The target is a LysR family transcriptional regulator from Gammaproteobacteria, possibly a single domain of it: MDLRRFITLKTVVEEGSFLRASQKLCCTQSTVTFHIQQLEQEFSVQLFEKIGRRMCLTREGKKLLPHIYELTRVMDTLREAAKKESDPDGELRVVSGETLSLIHIGRCRRLEYSVD

The starting design is a 68-residue minibinder: QSLAERFSDALEDAFNNGDREGFNEAYDKFQRALRRARRRARSPEERERLDDAEDSLFAAEFFFRRSQ

Computed backbone of the complex, before any changes:
């Protein structure tokens, strides 16, 4: 199971935009949509739906989202634990300052896009 | 009529009719028009409108591929 696809999904939800997600992930738009399609296929669900001209998270997508956040949080915890074990003298390590002071999904921006 | 409105109708018509060639043609024209408009954009507001239009283009492609 490729965790990258979950990071992609999380980023799309946070940005409210495929375009901004691709820019943030430094990948192509095709890579973003491919990752989402593979997740939809793997779980046999639709994660996004079109309502009018808007792209919205489905009920299944909303149901999965907390679990995706927990998965990525556990991965961060694993990385932090590995650093402490392998870096007894490493004082030049990058500080684990969380850049995401807010974990809010980009739903507010999504509403702005859909109210044309 | 905005750029997004012009191409949104063509993409939607091709989508509703299952017209893959028509969709691809409209998609490519929209993408080229976006690239030209970005080169001429002079303000943050213009760039934001073009970002919104491009995001609509990506979303249209995503839903079209799902319907295939």
């Amino acid at each position: 199971m490729d965790l990258r696809r979950f990071i992609t999904l999380k980023t799309v939800v946070e940005e409210g935009s495929f375009l901004r997600a691709s820019q943030k992930l430094c990948c192509t738009q095709s890579t973003v949509t491919f990752h989402i399609q593979q997740l939809e296929q793997e779980f046999s669900v639709q994660l996004f739906e079109k309502i009018g001209r808007r792209m919205c998270l489905t009920r299944e997508g909303k149901k999965l989202l907390p679990h995706i956040y927990e998965l990525t949080r556990v991965m961060d915890t694993l990385r932090e634990a590995a650093k402490k074990e392998s870096d007894p003298d490493g004082e030049l390590r990058v500080v684990s300052g969380e850049t995401l002071s807010l974990i809010h999904i980009g739903r507010c921006r999504r509403l702005e896009y859909s109210v044309d | 009529q905005s750029l997004a409105e012009r191409f949104s109708d063509a993409l939607e018509d091709a989508f509703n009719n299952g017209d893959r060639e028509g969709f691809n043609e409209a998609y490519d024209k929209f993408q080229r028009a976006l690239r030209r408009a970005r080169r001429r954009a002079r303000s943050p507001e213009e760039r934001e409108r073009l970002d919104d239009a491009e995001d609509s283009l990506f979303a249209a492609e995503f839903f079209f591929r799902r319907s295939q």

The target site spans helices (Phe18, Leu19, Gln29, Thr33, Ile36, Gln37, Glu40), strands (Phe48 to Lys50, Met55) and loops (Ser17, Gln46, Arg53). All structures and binding changes here are computed predictions, not measurements. Each step makes substitutions in the binder's template, the best design so far.

## Step 1

Q: The starting design has no reliable pose to read contacts from. What does Phe58Ile + Glu61Leu, in helix 3, do?

A: It is predicted to boost binding greatly, and becomes the template. Ile58 lies against target Phe18, Leu19 and Gln29, while Leu61 finds no lasting partner. A compact hydrophobe may fit here better than a ring, though neither substitution is tested alone.

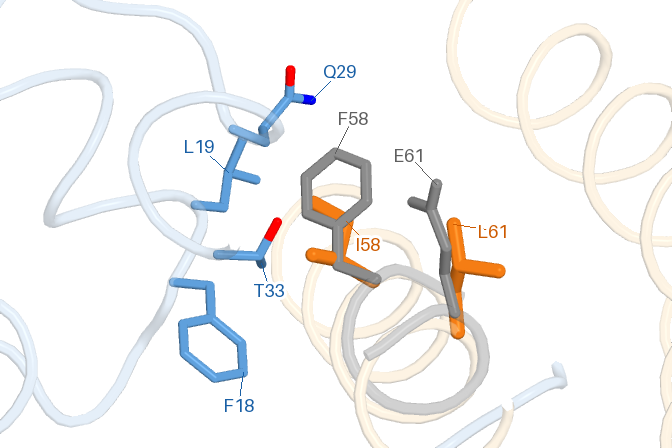
Phe58Ile + Glu61Leu near target Phe18, Leu19 and Gln29, with old side chains gray, new ones orange and target residues blue. In every panel, a dashed line is a polar contact in that particular model; the text follows the consensus of the predictions, so the two can differ.

## Step 2

Q: Asp51 touches target Leu19, Leu57 has no regular contact, and Phe62 meets target Phe18, Thr33, Ile36 and Gln37. What about Asp51His + Leu57Ala + Phe62Ile?

A: This is a far poorer predicted binder, with no dependable pose. Isoleucine may be unable to fill the ring's space.

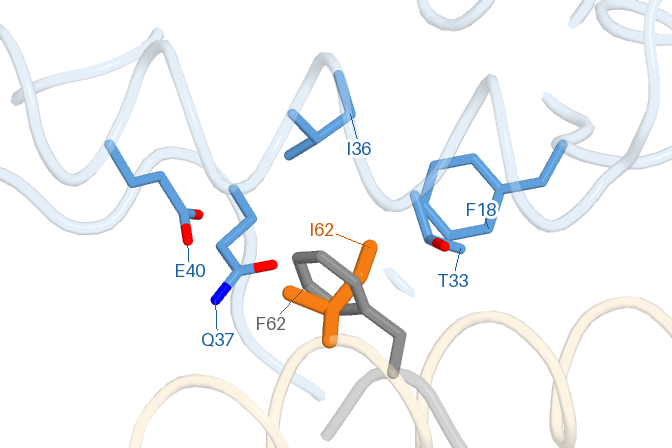
Phe62Ile near target Phe18, Thr33, Ile36 and Gln37.

## Step 3

Q: Ser8 grazes target Tyr113, Ser56 contacts target Leu111 and Glu112, and Ala59 touches target Phe18. How does Ser8Gly + Ser56His + Ala59Val fare?

A: The predicted effect is positive, and all three are kept. Gly8 has no steady contact, His56 rests against target Arg53, and Val59 reaches both Phe18 and Met55, plausibly filling a hydrophobic gap.

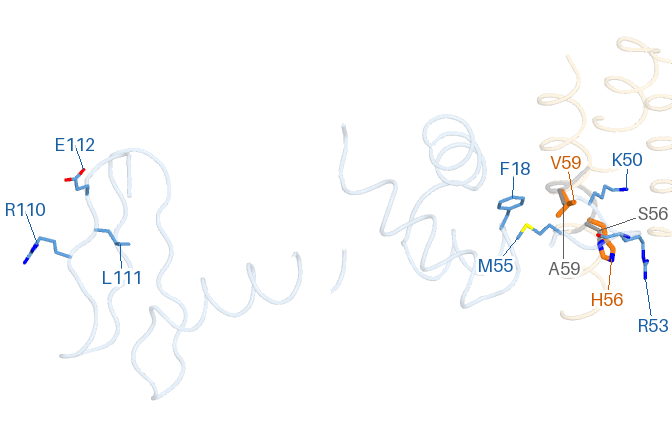
Ala59Val + Ser56His near target Phe18, Arg53 and Met55.

## Step 4

Q: Glu54 leans on target Leu19, and Phe63 covers target Phe48, Glu49, Lys50 and Met55. What follows from Glu54Val + Phe63Tyr?

A: By the model, the variant is much less likely to bind, and its pose is uncertain. The hydroxyl may crowd the target strands, or valine may weaken helix 3.

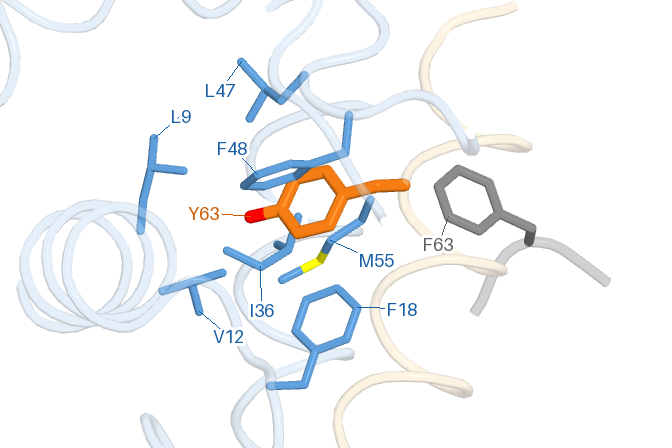
Phe63Tyr overlaid on the template's pose, near target Phe48 and Met55.

## Step 5

Q: Asp55 hydrogen-bonds to target Ser17 and the backbone of Phe18 and Leu19, beside Glu54's Leu19 contact. What does Glu54His + Asp55Gln bring?

A: It is predicted to diminish binding sharply, leaving no trustworthy pose. Backbone NH groups at a helix's start favor a carboxylate, which neutral glutamine may replace poorly.

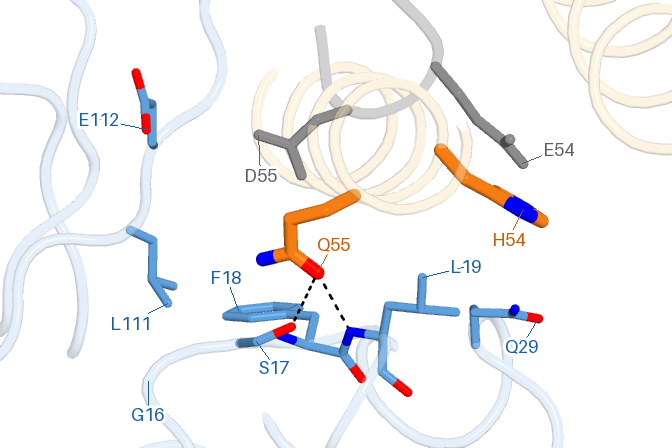
Asp55Gln + Glu54His near target Ser17, Phe18 and Leu19.

## Step 6

Q: Phe30, in helix 2, makes no consistent target contact, while Asp55 grips the target's Ser17 to Leu19 segment. What about Phe30Leu + Asp55Glu?

A: A weaker binder is expected, so neither is kept. Glu55 preserves the hydrogen bonds and Leu30 stays off the target. Binder Phe63 loses target Phe48, although new contacts form elsewhere. Shrinking Phe30 may disturb the binder's own packing.

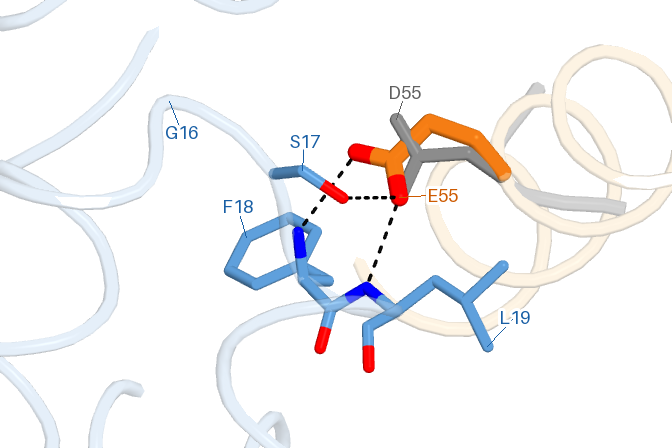
Asp55Glu near target Ser17, Phe18 and Leu19.

## Step 7

Q: Glu54Lys + Phe63Arg puts positive charges against target Leu19 and the strands around Phe48. What happens?

A: The predicted effect is strongly negative, and no clear pose emerges. Arginine probably suits neither the hydrophobic patch nor nearby target Lys50, though Lys54 may also contribute.

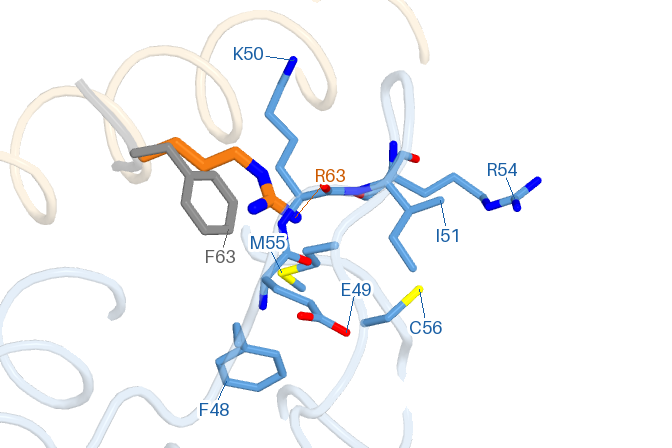
Phe63Arg overlaid on the template's pose, near target Phe48, Lys50 and Met55.

## Step 8

Q: Arg66 forms a salt bridge with target Glu40 and hydrogen-bonds to Gln46 and the Phe48 backbone. Asp51 touches target Leu19, and Phe63 the strands. How does Asp51Met + Phe63Tyr + Arg66Gln do?

A: It is a much poorer predicted binder, without a settled pose. Glutamine cannot make the salt bridge, and Tyr63 is again a suspect.

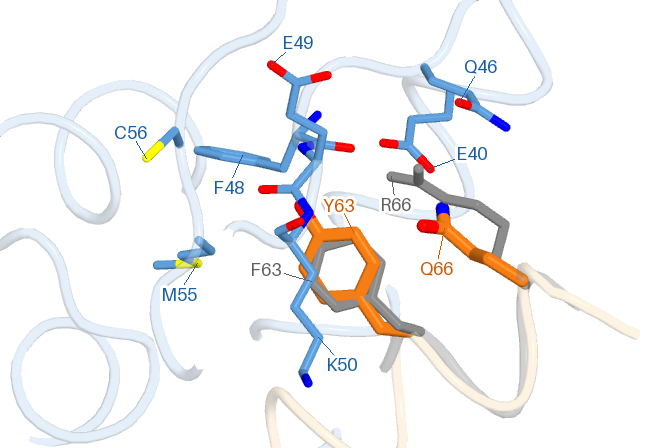
Phe63Tyr + Arg66Gln overlaid on the template's pose, near target Glu40, Gln46 and Phe48.

## Step 9

Q: His56, Phe62 and Arg66 engage target Arg53, the Ile36 patch and Glu40, respectively. What comes of His56Asp + Phe62His + Arg66His?

A: Binding becomes far less likely, by the model, and the pose is unreliable. Histidine is perhaps too polar at 62 and too short at 66.

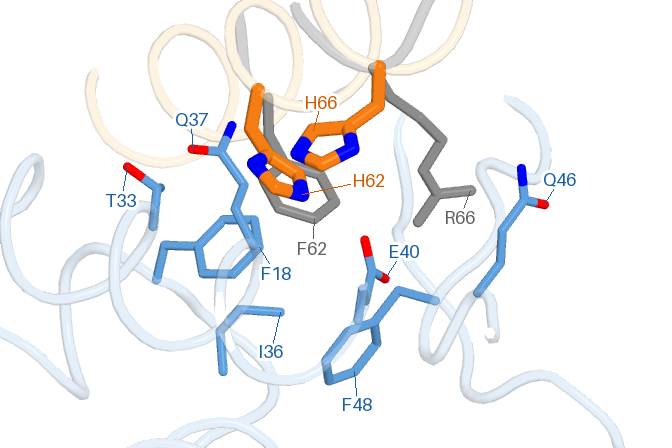
Phe62His + Arg66His overlaid on the template's pose, near target Phe18, Ile36 and Glu40.

## Step 10

Q: Glu54 touches target Leu19, while Ile58 and Phe62 share target Phe18. What does Glu54Lys + Ile58Val + Phe62Leu do?

A: A far weaker binder is expected, with no well-defined pose. Two smaller hydrophobes may leave gaps around Phe18, and the charge reversal could add to the cost.

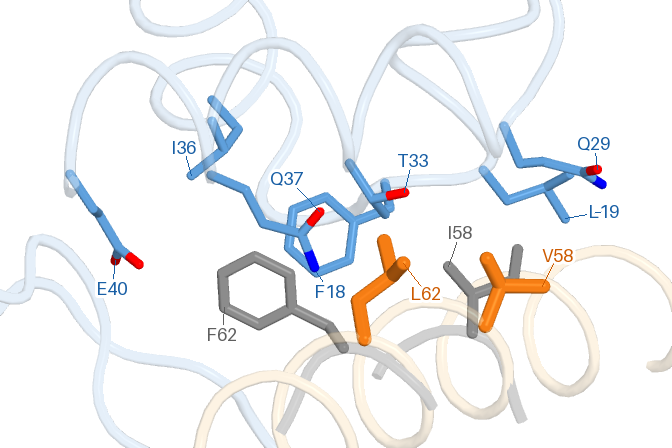
Phe62Leu + Ile58Val overlaid on the template's pose, near target Phe18, Leu19 and Ile36.

## Step 11

Q: Glu54Leu + Phe62Tyr + Phe63Leu alters the target Leu19 contact and both rings that face the Phe18 and Phe48 patches. What is the result?

A: The predicted effect is heavily negative. Leu54 keeps Leu19, and Tyr62 hydrogen-bonds to target Glu40 and the Phe48 backbone. However, binder Arg66 loses its salt bridge and Leu63 only brushes target Lys50. The new bonds apparently cannot repay those losses.

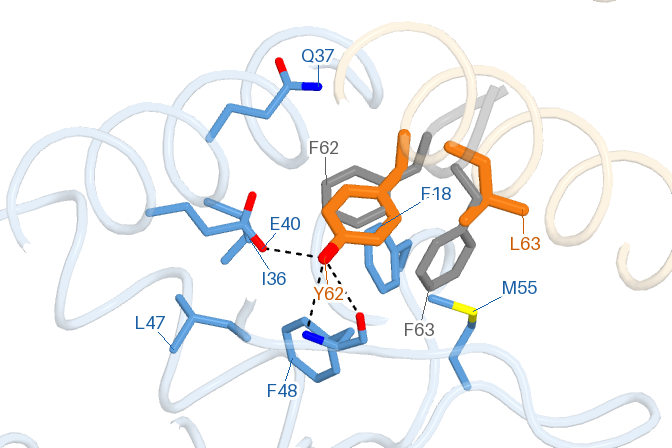
Phe62Tyr + Phe63Leu near target Phe18, Glu40, Phe48 and Met55.

## Step 12

Q: Phe15, in helix 1, has no stable target contact, and Asp55 holds the target's Ser17 to Leu19 segment. What about Phe15Tyr + Asp55Glu?

A: This is a better predicted binder and the new template. Tyr15 lies against target Lys50, and Glu55 retains the hydrogen bonds. Since Glu55 also appears in step 6, the difference probably comes from its companion substitutions.

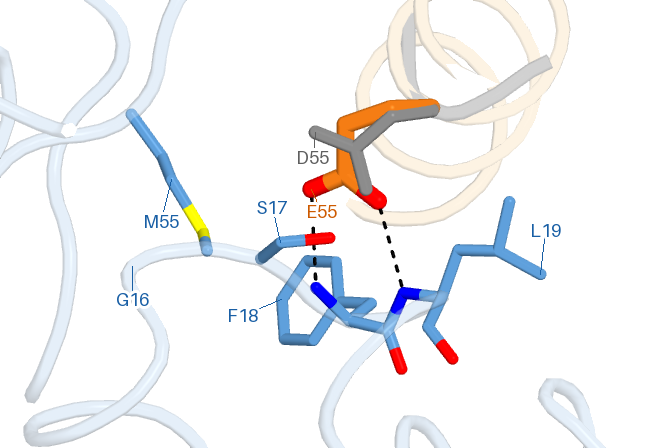
Asp55Glu near target Ser17, Phe18, Leu19 and Met55.

## Step 13

Q: Ala37 and Glu45 lack regular target contacts, and Glu54 touches target Leu19. How does Ala37Gly + Glu45Ala + Glu54Gln compare?

A: Predicted binding is essentially unchanged, and the template stays. Gln54 still touches Leu19 and the other two remain uninvolved, suggesting that position 54 needs no negative charge.

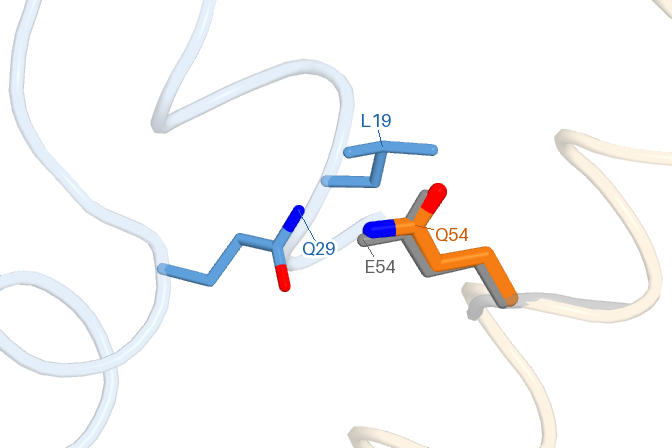
Glu54Gln near target Leu19 and Gln29.

## Step 14

Q: Gly8 now skims target Arg53, and Glu54 rests on target Leu19. What does Gly8Asp + Glu54Arg do?

A: It is predicted to diminish binding greatly. Arg54 keeps Leu19, and Asp8 forms a salt bridge with Arg53. But binder Ala4 and Asp9 lose their bonds to Arg53, and Glu12 its bridge to target Lys50. The new pairing may displace a better network.

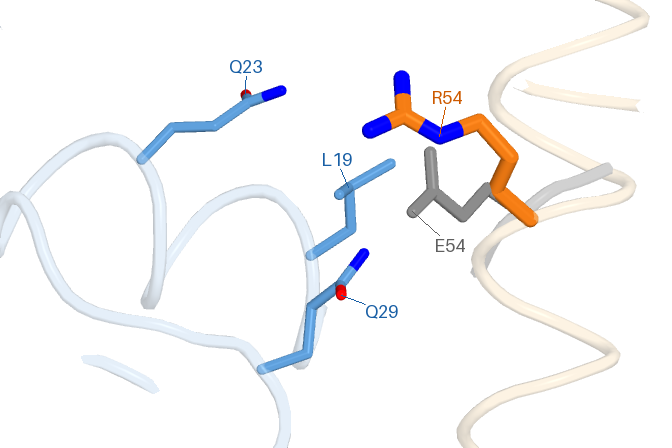
Glu54Arg near target Leu19, Gln23 and Gln29.

## Step 15

Q: Asp9 pairs with target Arg53, and Phe62 spans target Phe18, Thr33, Ile36 and Gln37. What about Asp9Glu + Phe62Leu?

A: The variant is expected to be a much weaker binder. The pose shifts: Glu9 loses Arg53, Leu62 loses Gln37, and binder Glu12 and Tyr15 leave target Lys50. New hydrogen bonds to target Gln29 apparently do not compensate.

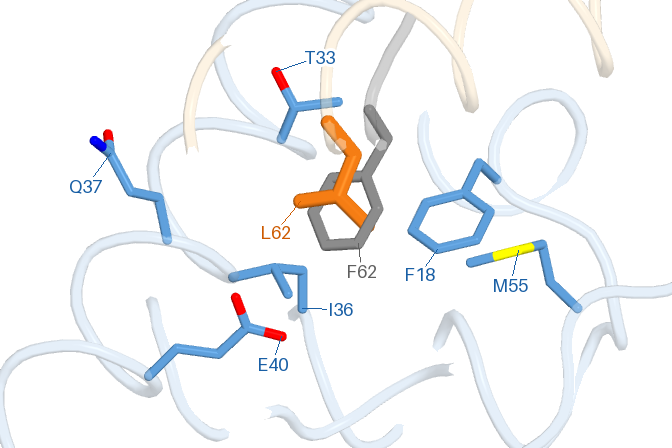
Phe62Leu near target Phe18, Thr33, Ile36 and Gln37.

## Step 16

Q: Neither Asp28, in helix 2, nor Leu57, in helix 3, holds a target contact. What does Asp28Asn + Leu57Ala do?

A: By the model it is more likely to bind, and both are kept. Neither new residue engages the target, and binder Ala4 loses its backbone bond to target Arg53, so contacts do not explain the gain. Ala57 now seems an unlikely culprit in step 2.

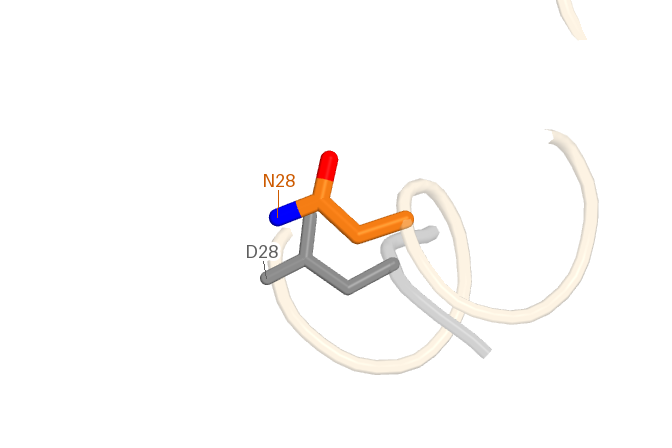
Asp28Asn, with no target residue close enough to draw.

## What the predictions favor

The best design, a far better predicted binder than the start and one with a confidently modelled interface, carries Ser8Gly + Phe15Tyr + Asp28Asn + Asp55Glu + Ser56His + Leu57Ala + Phe58Ile + Ala59Val + Glu61Leu: QSLAERFGDALEDAYNNGDREGFNEAYNKFQRALRRARRRARSPEERERLDDAEEHAIVALFFFRRSQ

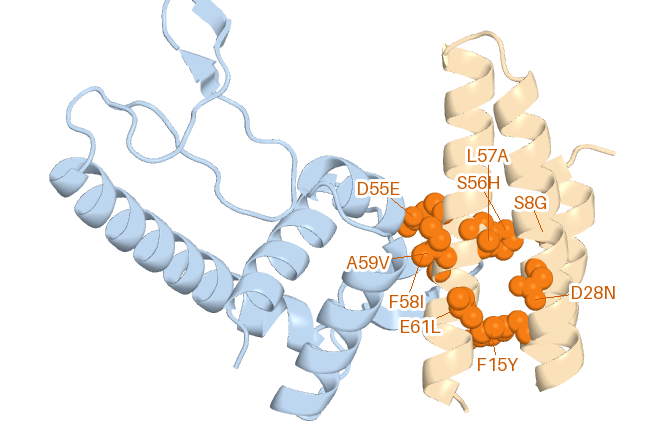
The final complex, with the target pale blue, the binder pale orange and side chains that differ from the start as orange spheres.

The predictions favor a hydrophobic face on binder helix 3: Ile58 and Val59 around target Phe18, Phe62 against Phe18 and Ile36, and Phe63 over Phe48 and Met55. Polar anchors flank it, with a carboxylate at 55 for target Ser17 and the adjoining backbone, and Arg66 for target Glu40 and Gln46. Binder Asp9, Glu12, Tyr15 and His56 engage target Lys50 and Arg53, while Asp51 and Glu54 (or glutamine at 54) touch target Leu19.

They argue against replacing Phe62, Phe63 or Arg66, neutralizing 55, placing a positive charge at 54, or disturbing the helix 1 salt bridges. These substitutions all come in combinations, so their individual costs remain inferences.